A phenylalanine on a β-strand sits in the middle of this site on the molybdopterin synthase sulfur carrier subunit from Obtectomera. Around it lie aliphatic side chains, arginines, glutamates and a proline-containing tail. The binder is a 94-residue minibinder with three helices. All structures and changes in binding described here are computed, not measured.

Target sequence: MQTQQVRRRGYNMEIEHGVPVKLIFFAQSRELAGVRQTTINLPTKIAYQQLLNLIANRYNLESIKNNILLAKNEEVISDNCDIELRESDNIAVIPPLSGG

Starting binder: EEEEEEEETIESLITALRTFARVAQQLKKKQKSKKMKKKLAEMIAMLPSALASAKKKLKKAAKSEDDKEKLKAELEKKLDAADKKFDELQKLAQ

Each step edits the baseline, the best design so far, and is compared with it. Residues belong to the binder unless marked as the target's.

## Step 1: E8R, V23I, L79M

Predicted affinity after E8R, V23I and L79M is reduced. Arg8, like the loop glutamate it replaces, finds no steady partner. On helix 1, Ile23 keeps the valine's contact with target Ile94 and adds target Val76, while Met79 on helix 3 adds target Phe26. However, Gln26 stops packing on target Val76, and Asp80 loses its salt bridge to target Arg30. The new contacts may come at their neighbors' expense.

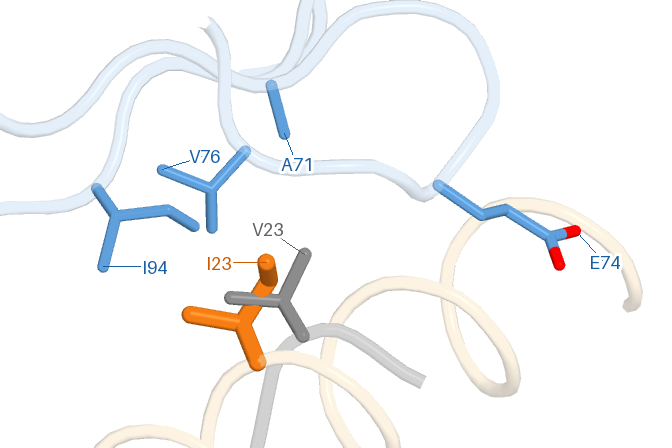
Close-up of V23I near target Val76 and Ile94, with the old side chain gray, the new one orange and target residues blue. These views use one predicted model apiece and draw its polar contacts as dashes; the text counts only contacts that most of the models share.

## Step 2: V23A, L40F, D83K

Versus the baseline, the variant with V23A, L40F and D83K is predicted to be a far weaker binder. It has no reliable docked structure, so only the old contacts offer clues. Val23 covers target Ile94, and Leu40 on helix 2 meets target Leu97. Asp83 on helix 3 hydrogen-bonds to the backbone of target Ala27 and pairs with target Arg30, which a lysine could repel.

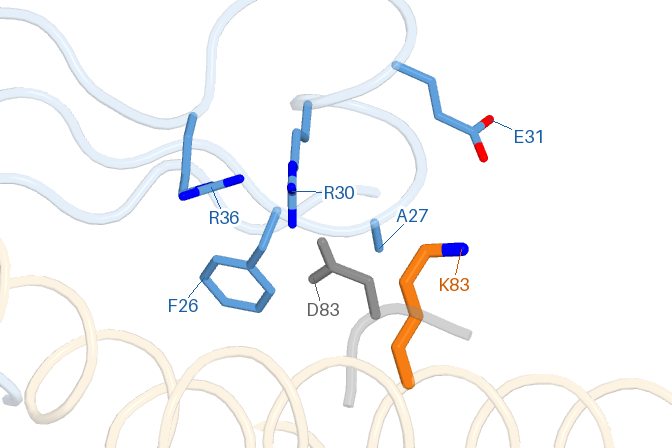
D83K with target Ala27, Arg30 and Arg36.

## Step 3: T15H, L79E

Relative to the baseline, T15H with L79E is predicted to bind worse. His15 rests on target Asn90, which the threonine only grazes. Glu79 trades leucine's packing on target Arg36 for salt bridges with target Arg30 and Arg36. These contacts do not explain the decline, though more acid beside Asp80 and Asp83 may bring repulsion.

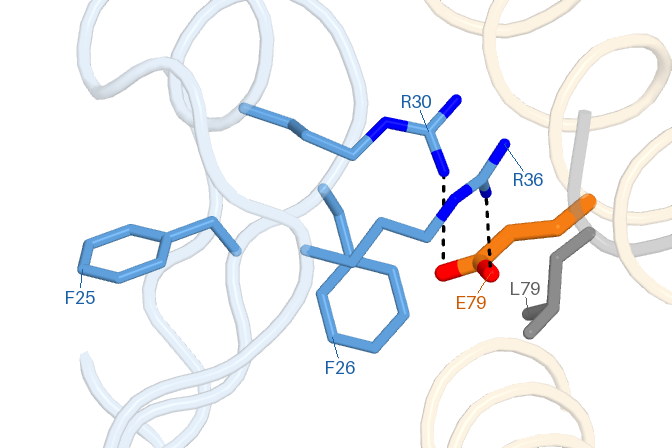
L79E with target Arg30 and Arg36.

## Step 4: R18Q, F20M

If R18Q and F20M are tested together, the variant should come out about level with the baseline, which stays. On helix 1, Gln18 replaces a salt bridge to target Glu74 with a hydrogen bond, and Met20 lies against target Phe26 as the phenylalanine does. Both edits keep their partners, which may explain the tolerance.

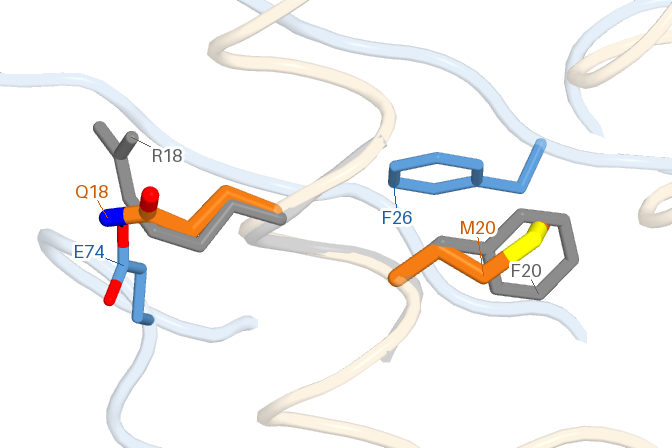
R18Q and F20M with target Phe26 and Glu74.

## Step 5: S12D, L40I

With S12D and L40I, the binder is predicted to bind more strongly than the baseline. Near the start of helix 1, Asp12 keeps the backbone hydrogen bond to target Gln37 and exchanges serine's other bond to that residue for a salt bridge with target Lys22. Ile40 stays on target Leu97, although Met36 leaves it. The new charge pair is a plausible cause, but neither edit is tried alone. Both enter the baseline.

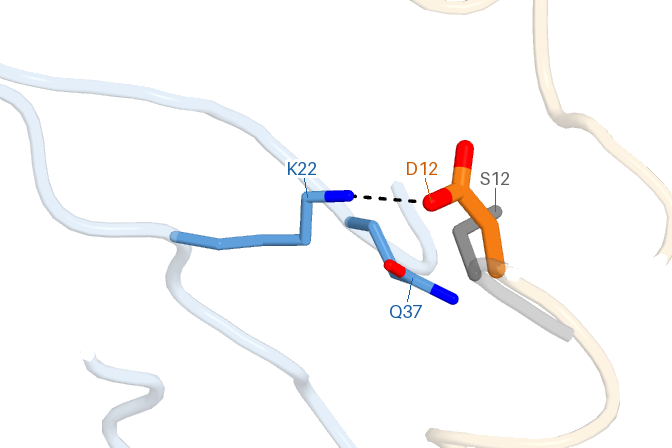
S12D with target Lys22 and Gln37.

## Step 6: E5D, P48E, F86Y

Per the model, predicted binding after E5D, P48E and F86Y moves upward. Neither Asp5 in the loop nor Glu48 on helix 2 holds a steady target contact. On helix 3, Tyr86 retains phenylalanine's packing against target Ala27, Ile94, Pro95 and Leu97, and adds a hydrogen bond to the backbone of that proline. Gln90 gains packing on the same proline but loses its bond to target Gln28. The tyrosine hydroxyl may account for the gain, though removing a proline could also steady helix 2. All three edits carry forward.

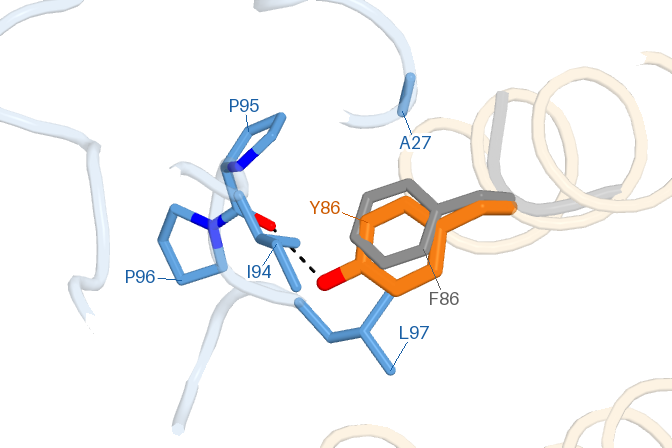
F86Y with target Ala27, Ile94, Pro95 and Leu97.

## Step 7: L27D, D80W, D83Y

Predicted affinity after L27D, D80W and D83Y is sharply reduced, and the complex cannot be modelled with confidence. Asp27 puts a charge where a helix 1 leucine covers target Leu69 and Leu97. Bulky rings replace the aspartates that pair with target Arg30 and Arg36. Any of these could disrupt docking.

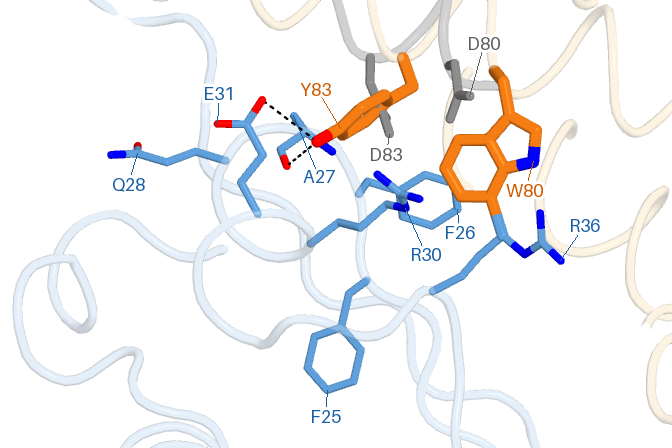
D83Y and D80W with target Ala27, Arg30 and Arg36.

## Step 8: E6M, E8L, Q90V

Versus the baseline, the variant with E6M, E8L and Q90V is expected to be the stronger binder. Met6 has no steady partner, but Leu8 packs on target Arg36 and Gln37, bringing a previously idle loop position into the interface. Val90 gives up glutamine's contacts with target Pro95 and Pro96 to sit against target Leu97.

Helix 3 also adjusts: Asp83 pairs with target Arg36, Asp87 meets target Ala27 and the backbone of target Gln28, and Asp80 releases target Arg30. Nonpolar packing at both ends of the site may underlie the gain. The three edits join the baseline.

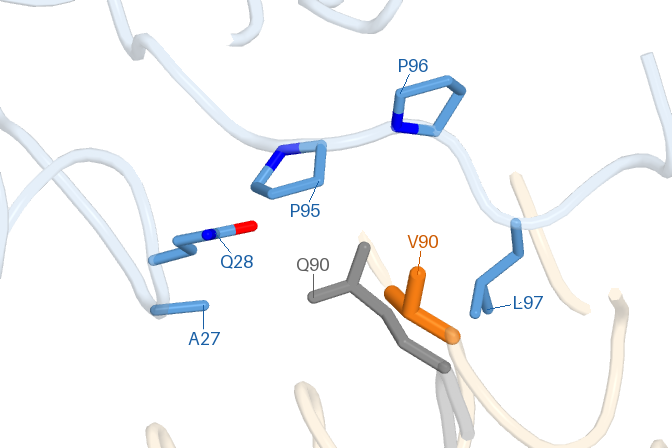
Q90V with target Pro95, Pro96 and Leu97.

## Step 9: R22E, D80S, L89A

Relative to the baseline, R22E with D80S and L89A is predicted to bind about the same, and the edits are not kept. Glu22 still touches target Glu74 but cannot form arginine's salt bridge. Ser80 loses the bridge to target Arg36, and Ala89 drops a marginal contact with target Leu97. Either these bridges contribute little, or new packing compensates, with Val23 reaching target Glu74 and Gln31 and Met36 reaching target Leu97.

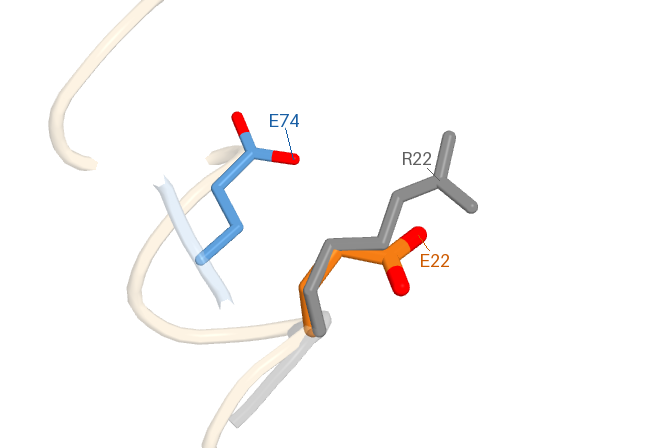
R22E with target Glu74.

## Step 10: E4Q, L27A

If E4Q and L27A are tested together, the variant should come out far behind the baseline. Gln4 turns a glancing loop contact into a backbone hydrogen bond with target Thr38. The binder's Ala27 still reaches target Leu97, but no longer target Leu69. Elsewhere on helix 1, Phe20 leaves target Ile94 and Gln26 loses its bond to the backbone of target Glu74. Shortening the leucine is the likelier cause, since it uncovers part of a nonpolar patch.

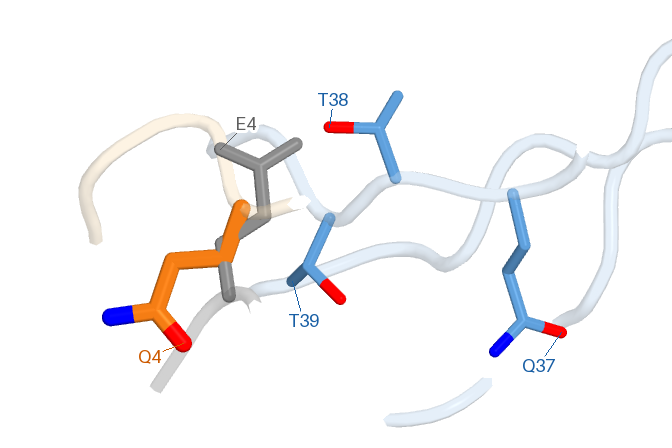
E4Q with target Gln37, Thr38 and Thr39.

## Step 11: F20V, Q26F, D80E

With F20V, Q26F and D80E, the binder is predicted to bind more weakly than the baseline. Val20 keeps target Phe26 but falls short of target Ile94. The new ring at position 26 packs on target Val76 but cannot supply glutamine's hydrogen bonds to the backbone of target Glu74 and Val76. Glu80 switches from target Arg36 to Arg30. The helix 1 losses seem the likelier explanation.

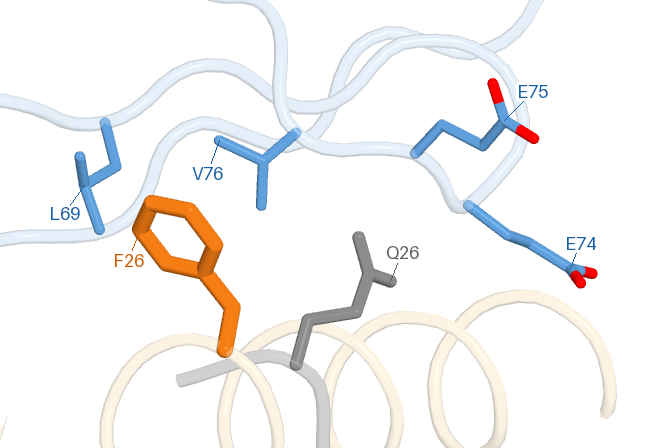
Q26F with target Glu74, Glu75 and Val76.

## Step 12: E1Q, D80V, D83S

Per the model, predicted binding after E1Q, D80V and D83S moves downward. Position 1 stays clear of the target. Both salt bridges to target Arg36 disappear, and Ser83 touches target Ala27 without aspartate's hydrogen bond to its backbone. Since step 9 tolerates losing Asp80, suspicion falls on losing Asp83, or both acids together.

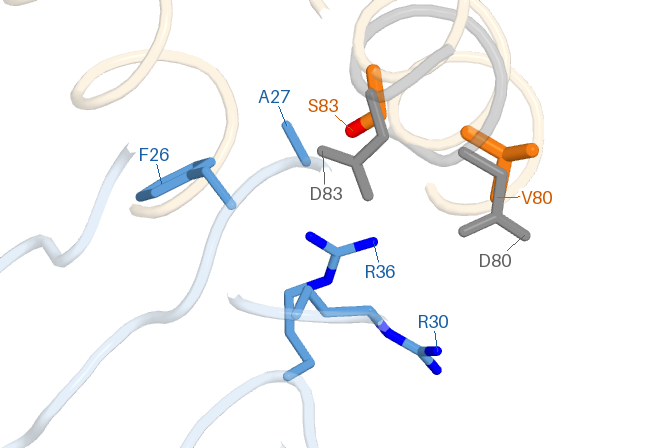
D83S and D80V with target Ala27, Arg30 and Arg36.

## Step 13: D83Y, Y86E

Predicted affinity after D83Y and Y86E is greatly reduced, with no dependable binding arrangement. These edits remove Asp83's polar contacts and replace the ring beside target Ile94, Pro95 and Leu97 with a charge. Helix 3 may thus lose neighboring anchors at once.

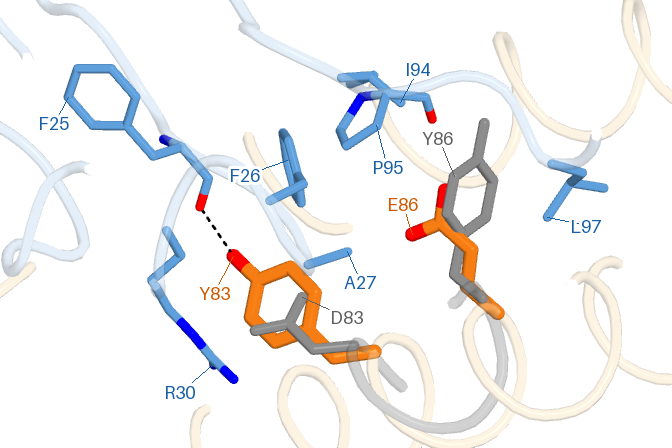
D83Y and Y86E with target Ala27, Arg30, Ile94 and Pro95.

## Step 14: R18Y, I40R, Y86E

Versus the baseline, the variant with R18Y, I40R and Y86E is predicted to be the weaker binder. Glu86 retains only target Ala27. Arg40 still touches target Leu97, but Leu27 no longer does. Tyr18 packs on target Glu74 without a salt bridge, and Arg22 loses its bridge too. Charges plausibly suit the nonpolar tail poorly. The milder decline than in step 13 hints that keeping Asp83 helps.

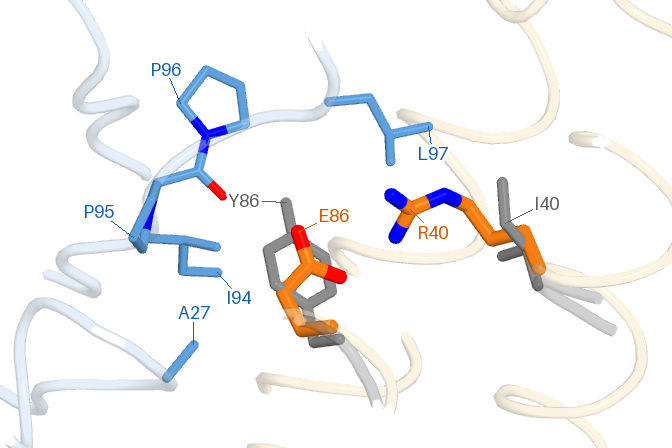
Y86E and I40R with target Ala27, Ile94, Pro95 and Leu97.

## Step 15: D12L, D83P

Relative to the baseline, D12L with D83P is expected to bind worse. Leu12 packs on target Lys22, Ile24, Gln37 and Asn90, and Pro83 on target Phe26, Ala27 and Pro95, but both lose the aspartates' salt bridges and hydrogen bonds. The binder shifts, taking Leu8 off target Arg36 and Gln37, and Thr19 off target Phe26. Broader packing apparently fails to replace those polar contacts, and proline may also distort helix 3.

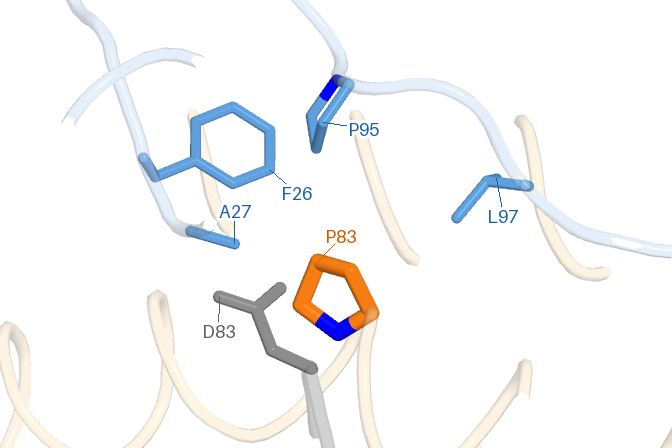
D83P with target Phe26, Ala27 and Pro95, the old binder superimposed on the new pose.

## Step 16: E4V, T19V, L58A

If E4V, T19V and L58A are tested together, the variant should finish roughly level with the baseline, which is retained. Val4 and Ala58 replace residues with little or no target contact. Val19, similar in shape to threonine, leaves target Glu74 but stays on target Phe26, suggesting that the hydroxyl is dispensable.

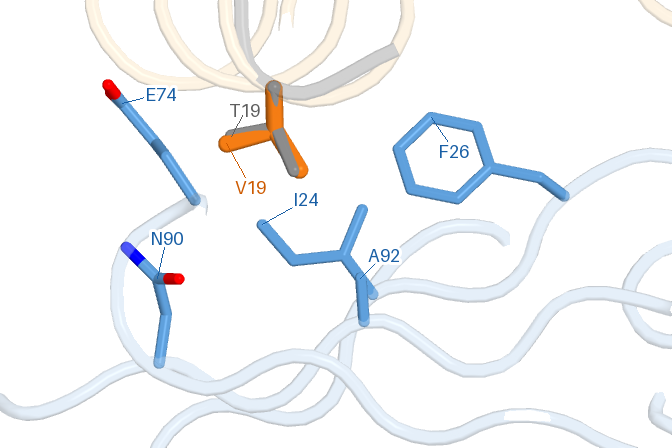
T19V with target Phe26 and Glu74.

## Step 17: T19V, R22L, V90A

With T19V, R22L and V90A, the binder is predicted to bind more weakly than the baseline. Val19 keeps both of threonine's partners, while Leu22 touches target Glu74 without a salt bridge. Ala90 only brushes target Leu97, and Phe20 leaves target Ile94. Earlier variants tolerate T19V and the loss of Arg22, so V90A is the leading suspect, although it is not isolated.

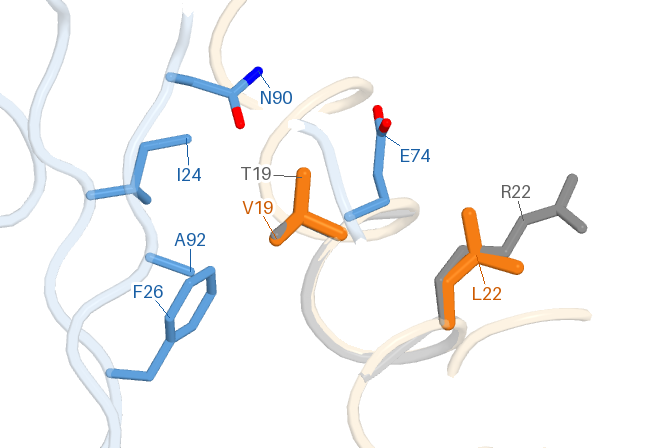
T19V and R22L with target Phe26 and Glu74.

## The resulting design

The best design is that of step 8, carrying E5D, E6M, E8L, S12D, L40I, P48E, F86Y and Q90V. It has a confidently modelled interface and is predicted to bind far better than the starting design.

Final binder: EEEEDMELTIEDLITALRTFARVAQQLKKKQKSKKMKKKIAEMIAMLESALASAKKKLKKAAKSEDDKEKLKAELEKKLDAADKKYDELVKLAQ

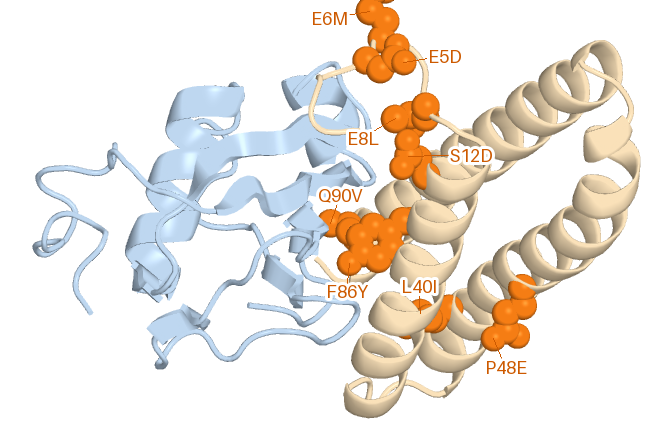
The whole final complex, with the target pale blue, the binder pale orange and side chains that differ from the start as orange spheres.

## What the target wants

The predictions favor nonpolar cover over target Phe26, Leu69, Ile94 and Leu97. Phe20, Val23 and Leu27 supply it from helix 1, Ile40 from helix 2, and Tyr86 and Val90 from helix 3, with the tyrosine also bonding to the tail's backbone. Leu8 extends the packing to target Arg36 and Gln37.

Around this core, they favor Asp12 facing target Lys22, Gln26 bonding to the backbone of target Glu74 and Val76, and Asp83 beside target Ala27 and Arg36. The salt bridges from positions 18, 22 and 80 appear more negotiable.

Because edits come in groups, each preference remains an inference. The predictions argue against shortening Leu27 or Val90, placing charges at positions 27, 40 or 86, and replacing Asp83, even when the substitute touches more of the target.